User: The target is a YCII-related domain-containing protein: MEFDRFSVALLVLRDDAPELDEQAAGELQDAHMAHLASMHVSGAAVAGGPLRHGTFRGLTILTVDPDEARRLAEADPAVQAGRFRVEILPWMVPGGAMSFSNTFFPRSRADVS

The starting design is a 64-residue minibinder: DVEVFQISEDTKVILQYDREGNLVVAIVIKLPDGRRIMINIVIDKSGKIINKTTTIYRVEDFLA

Structure prediction before any mutation:
């Protein structure tokens, strides 16, 4: 039996996250969403979305190895701005047990409004 | 390239092609109570619907 291998990227809200006014927070949110969408367009990300569990604020499933997943996740503007830190978890599932729909990744708040 | 069409005050359609040439369609419908429905449809090169999903949400559900 073979395993399918993914990398799971968790975004964890930092306790020292910057305080941003409404406009700056919105622009950061848009930039963050655009980064997720770009990873999906490139084929590196296959699923993702927000988390609502304490400081855990996002989860993305990637098809690349953990080192590459960390590089991609660290490039997120929300990580670069110090809002989130990244946890990378290797994830293994029995081969063929999981598939992901190629659905639309919103690029910005406008896409979901 | 992504194209956005505002069909009515409450409905817009977002179109893009994926890496395999499938057409990915997101239909966003604003409900009277403020929720949204997003219908995601994937259409292959032959015009066949190969996936369809529906999500009901509020805009804040997407905020990280």
């Amino acid at each position: 039996m073979e395993f399918d291998r993914f990398s799971v990227a968790l975004l964890v809200l930092r306790d020292d996250a910057p305080e941003l006014d409404e406009q700056a927070a919105g622009e950061l949110q848009d930039a963050h969403m655009a980064h997720l969408a770009s990873m999906h367009v490139s084929g590196a990300a296959v699923a993702g979305g927000p988390l609502r569990h304490g400081t855990f604020r996002g989860l993305t499933i990637l098809t690349v190895d953990p080192d590459e997943a960390r590089r991609l996740a660290e490039a997120d503007p929300a990580v670069q701005a110090g809002r989130f830190r990244v946890e990378i978890l290797p994830w293994m599932v029995p081969g063929g047990a999981m598939s992901f729909s190629n659905t639309f990744f919103p690029r910005s708040r406008a896409d979901v409004s | 390239d992504v194209e956005v069409f505002q069909i009515s005050e409450d409905t817009k359609v977002i179109l893009q092609y994926d890496r395999e040439g499938n057409l990915v369609v997101a239909i966003v419908i604003k409900l009277p109570d403020g929720r949204r429905i997003m219908i995601n449809i994937v259409i292959d090169k032959s015009g066949k619907i190969i996936n369809k999903t529906t999500t009901i949400y509020r805009v804040e559900d997407f905020l990280a």

How does it sit on the target?

Model: All structures here are models, so every effect on binding is a prediction rather than a measurement. The binder's strands lie along the target's C-terminal stretch. Binder I14, Q16, V24 and A26 gather around target F104, while binder K12, N40 and Y57 hydrogen-bond to the target's backbone at A110 and S113, F104, and V112, respectively. The binder's tail, E60 to A64, reaches target Q29, R52, R57, R83 and F84, with binder F62 resting against target P106 and V112.

User: What does K12W+L63W do to the binder?

Model: Predicted affinity is much lower, and the mutant has no reliable placement. In the parent, binder K12 hydrogen-bonds to the target's backbone, and L63 lies against target Q29 and R109. Tryptophan lacks lysine's flexible reach and could crowd either site, but the two effects cannot be separated.

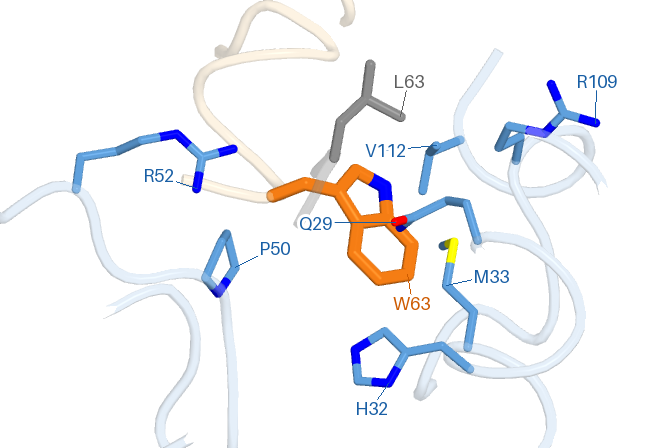
L63W overlaid on the parent's pose near target Q29, R52 and R109, with the old side chain gray, the new one orange and target residues blue. Throughout, dashed lines are the polar contacts of just the one model drawn; some don't hold up in repeat predictions, and the text doesn't count them.

User: And Y57T?

Model: This is expected to reduce affinity sharply. Binder Y57, on a strand, both touches target V112 and hydrogen-bonds to its backbone. Threonine keeps a hydroxyl but is probably too short for either job, and the model finds no convincing pose.

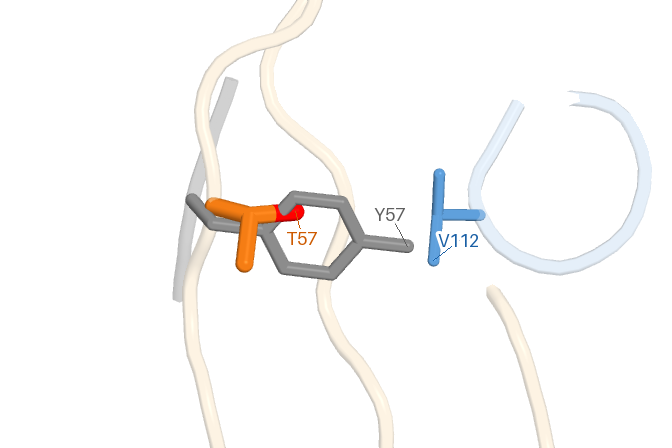
Y57T overlaid on the parent's pose beside target V112.

User: What about R36E+F62G?

Model: Predicted affinity falls a long way, leaving the pose uncertain. The pair reverses the charge of a strand residue beside target S113 and removes the tail's ring from target P106 and V112. Glycine may also loosen the tail. Either substitution could be responsible.

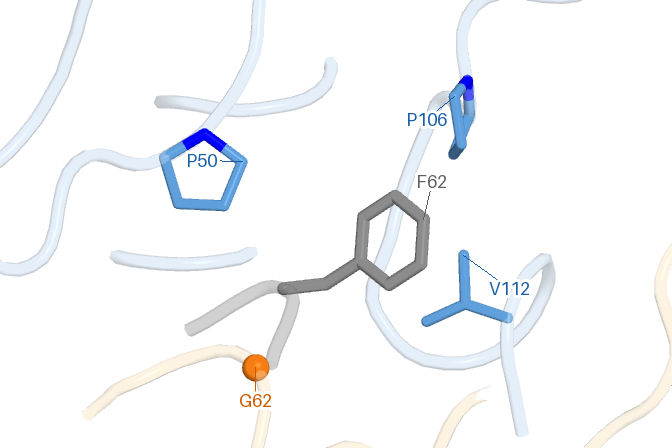
F62G overlaid on the parent's pose near target P50, P106 and V112.

User: How does I14V fare?

Model: Its predicted affinity is far lower. Binder I14 reaches from its strand to target F104 and D111, whereas valine reaches only F104. Hydrogen bonds also disappear from binder K12 to target S113, N40 to target F104, and D61 to target R52. The smaller side chain may leave a gap that unsettles the wider interface.

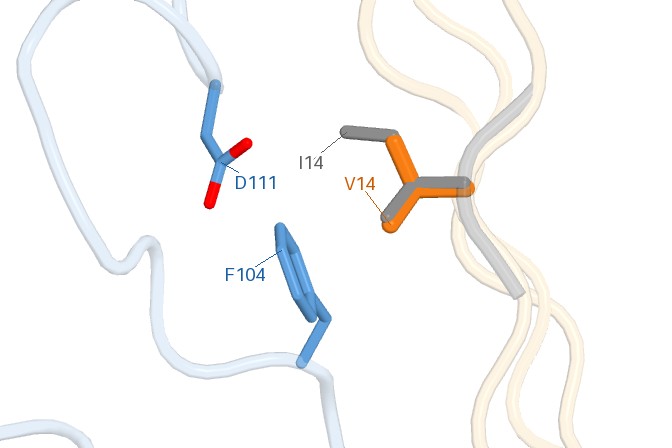
I14V with target F104 and D111.

User: What happens with N40E?

Model: It is expected to reduce affinity greatly, and no dependable pose emerges. Binder N40 lies against target T103 and hydrogen-bonds to the backbone of F104. Glutamate is longer, is charged and cannot donate a side-chain hydrogen bond, so it plausibly fits this close backbone contact poorly.

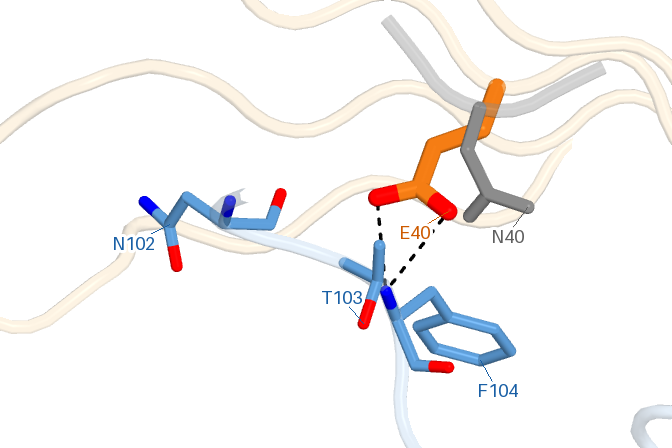
N40E with target N102, T103 and F104.

User: And Y57Q?

Model: Predicted affinity is much lower, with no settled placement. Glutamine can form hydrogen bonds, but it is shorter and more flexible than tyrosine and offers target V112 no ring. A polar group alone apparently isn't enough.

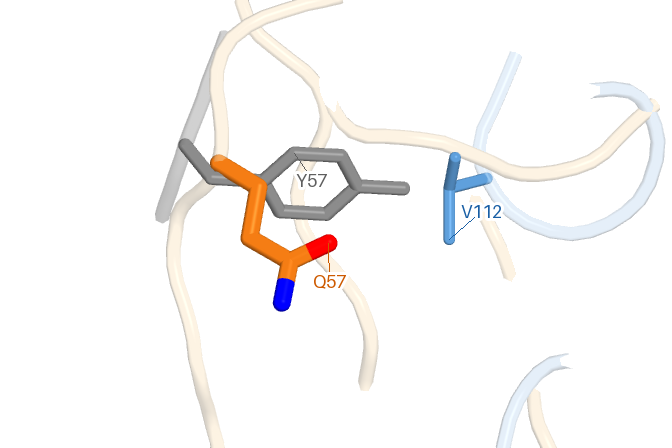
Y57Q overlaid on the parent's pose beside target V112.

User: What does I14F+V24I do?

Model: The pair is expected to enhance affinity, and this mutant becomes the parent. Both strand positions keep their partners: target F104 and D111 for binder F14, and target T103 and F104 for binder I24. Binder V2 now also touches F104, although binder K12 loses its bond to target S113 and binder D18 fits less closely against target N102. Larger hydrophobic side chains probably enclose the F104 ring better, but neither substitution can take the credit alone.

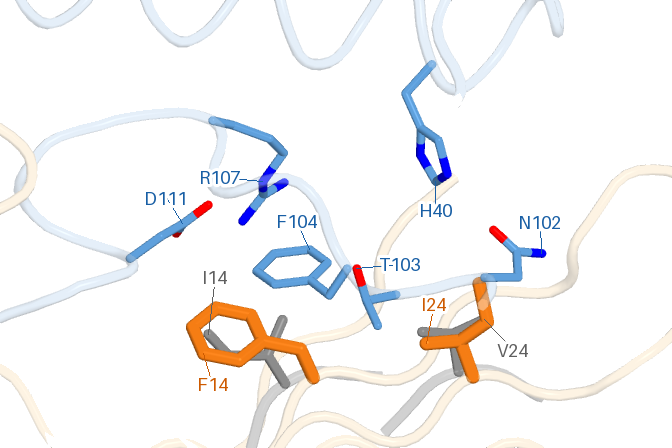
I14F+V24I with target H40, N102, T103, F104, R107 and D111.

User: How about Y57L+D61N?

Model: Predicted affinity is far below the new parent's, and the pose is unresolved. Leucine offers target V112 a hydrophobic surface but no side-chain hydrogen bond. Binder D61 only grazes target P50 and R52 in this parent, so Y57L is the likelier cause, though losing a negative charge near R52 could contribute.

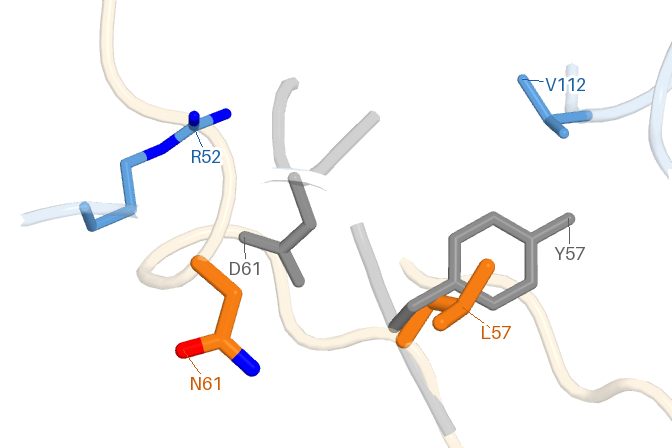
Y57L+D61N overlaid on the parent's pose near target R52 and V112.

User: And A26V?

Model: Predicted affinity is lower. Valine touches target F104 from the strand just as alanine does, but binder I24 loses its contact with that ring, while binder D18 regains its close fit against target N102. The branched side chain may push F104 away from I24, suggesting there is little spare room.

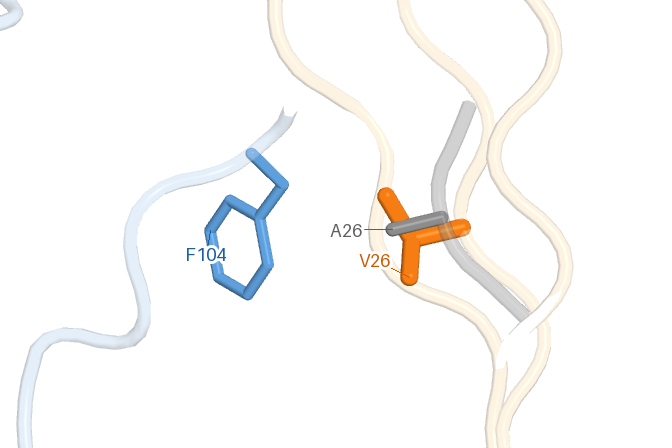
A26V with target F104.

User: What is the prediction for V42N+Y57I?

Model: A large drop in affinity is expected, and the binder cannot be placed with confidence. Its V42, a strand residue, only brushes target N102, while Y57I removes the ring and hydroxyl that engage target V112. That fits the other substitutions at 57, though asparagine might also destabilize the strand.

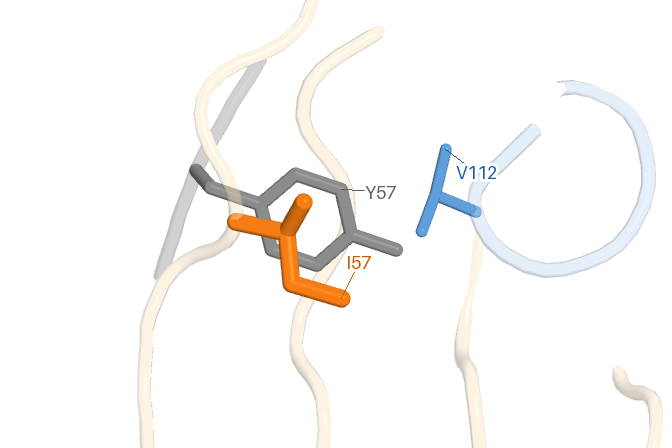
Y57I overlaid on the parent's pose beside target V112.

User: And Y57F?

Model: This is expected to reduce affinity, though less severely than the other mutants involving 57. The ring still meets target V112, but the hydrogen bond goes with the hydroxyl. Binder R36 picks up a bond to the V112 backbone, and binder V59 loses touch with target S113. The ring seems to hold the pose, with the hydroxyl adding something that R36 does not replace.

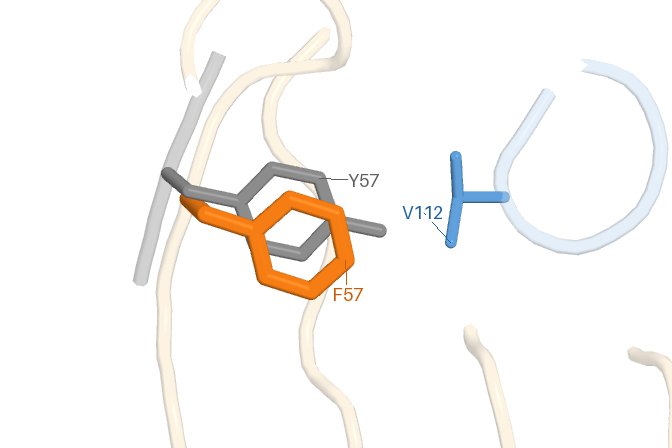
Y57F with target V112.

User: What comes of A26G+E60D?

Model: Predicted affinity is much lower. Glycine at 26 loses alanine's contact with target F104 and has no stable partner. In the tail, where E60 only skims target R52, D60 bonds to it through its backbone, and binder K12 regains its bond to target S113. A cavity beside F104 or a more flexible strand could outweigh those gains, but A26G is not tested alone.

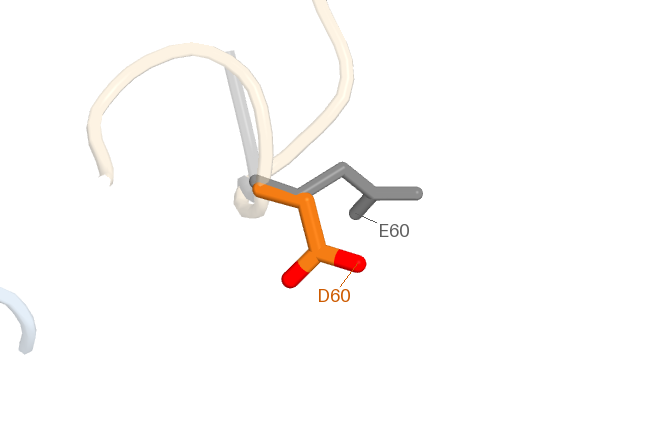
E60D, with no target residue close enough to be drawn.

User: What about A64I?

Model: Predicted affinity is higher, so A64I is carried forward in the parent. The terminal residue keeps its backbone bonds to target Q29 and R83 and its contact with F84, and adds a backbone bond to target R57 and contact with H32. Binder F62 now reaches target M33 and binder K12 bonds to target S113, while binder L63 leaves target R109. Isoleucine probably fills space between H32 and F84 that alanine cannot, seating the tail better.

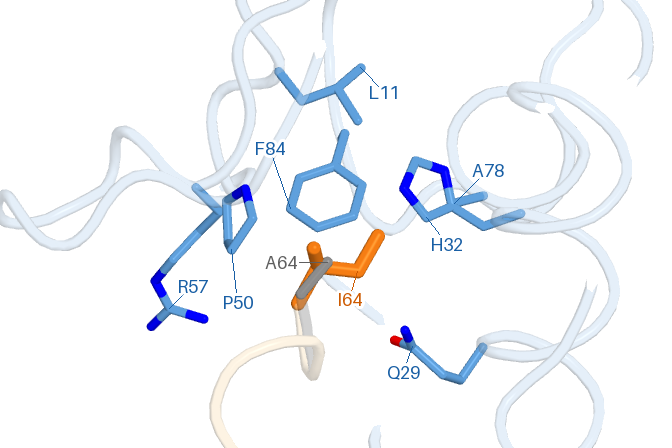
A64I with target L11, Q29, H32, P50, R57, A78 and F84.

User: And L63E?

Model: Predicted affinity is essentially unchanged, and the parent keeps L63. Glutamate gives up leucine's contact with target Q29 but retains the backbone bond to target R52. Binder I64 loses its hydrogen bond to Q29 while settling against target L28, Q29 and R83. These changes may offset each other, and position 63 seems to contribute mainly through its backbone.

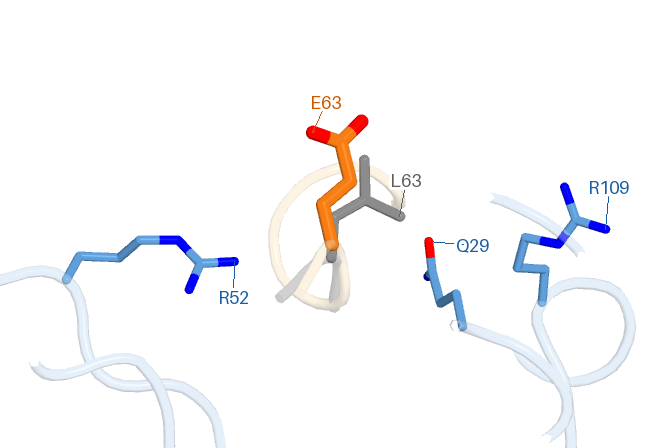
L63E with target Q29, R52 and R109.

User: What does V2I+L63E give?

Model: Together they are expected to reduce affinity. Binder I2, near the N-terminus, touches target F104 and R107 as valine does, and E63 again keeps only its bond to target R52. Binder M38 moves against F104, and binder I64 trades its hydrogen bond to target Q29 for simple contact. Since L63E alone is about neutral, V2I or the combination is the likely cause, though the contacts don't show why.

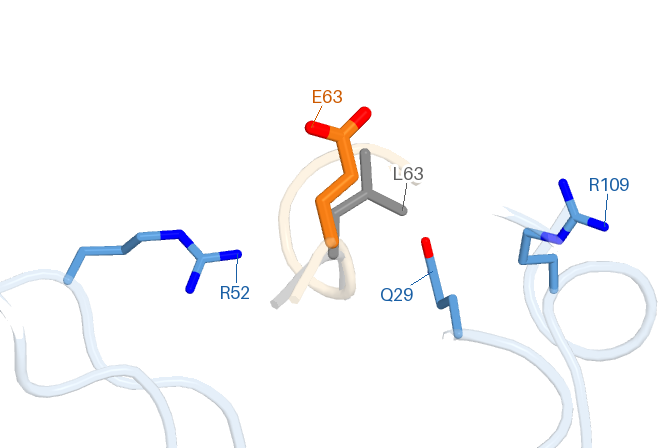
L63E with target Q29, R52 and R109.

User: How does M38L fare?

Model: Its predicted affinity is far lower. Binder M38, on a strand, only lightly touches target F104, P106 and V112. Leucine makes no lasting contact, and binder I24 loses target T103. Methionine's flexible, unbranched chain may suit this space better, but such small contact changes hardly explain so large a drop.

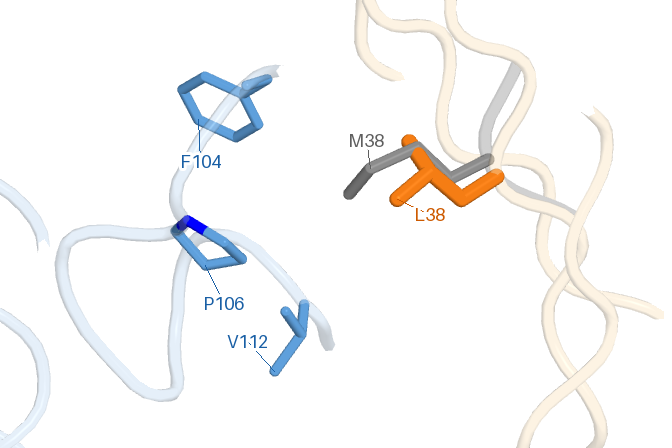
M38L with target F104, P106 and V112.

User: And F14P?

Model: It is expected to reduce affinity heavily, with no trustworthy pose. Proline removes the ring that meets target F104 and D111. It also lacks the backbone NH used in strand pairing, so it may distort the binder's sheet.

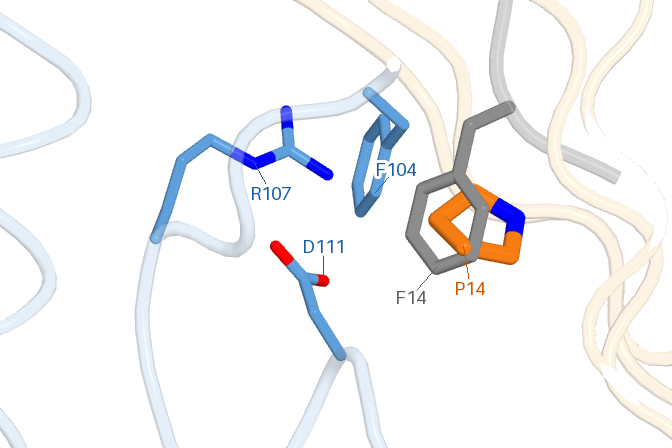
F14P with target F104, R107 and D111.

User: Which design is best overall?

Model: The design carrying I14F+V24I+A64I has much higher predicted affinity than the start, and its interface is modelled with confidence.

Its sequence is: DVEVFQISEDTKVFLQYDREGNLIVAIVIKLPDGRRIMINIVIDKSGKIINKTTTIYRVEDFLI

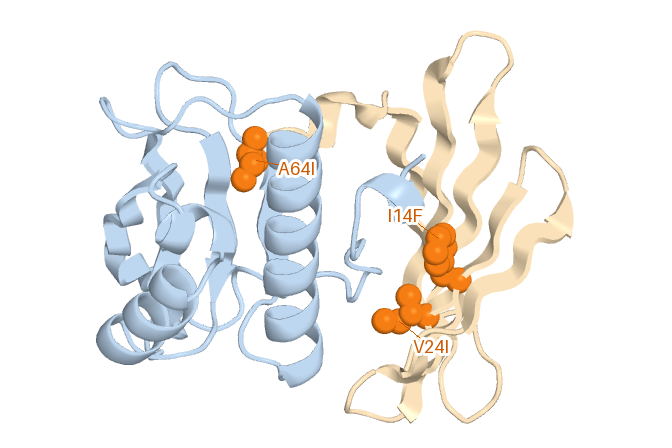
The whole final complex, with the target pale blue, the binder pale orange and the side chains that differ from the start as orange spheres.

User: So what does this target want from a binder?

Model: The predictions favor a close hydrophobic fit around target F104: binder F14 with I24, a small alanine at 26, valine at 2 and flexible methionine at 38. Size matters in both directions, since predicted affinity falls with less bulk at 14 and with more at 26.

They also favor polar groups that reach the target's exposed backbone. Binder N40 serves target F104, and binder Y57 appears to need both ring and hydroxyl for target V112. In the tail, a larger hydrophobic residue, binder I64, suits target H32 and F84, while position 63 tolerates leucine or glutamate. Binder K12, R36 and F62 are sensible to keep, although they are changed only in pairs.

The predictions argue against valine or proline at binder position 14, valine and probably glycine at 26, leucine at 38, glutamate at 40, and every tested replacement for tyrosine at 57.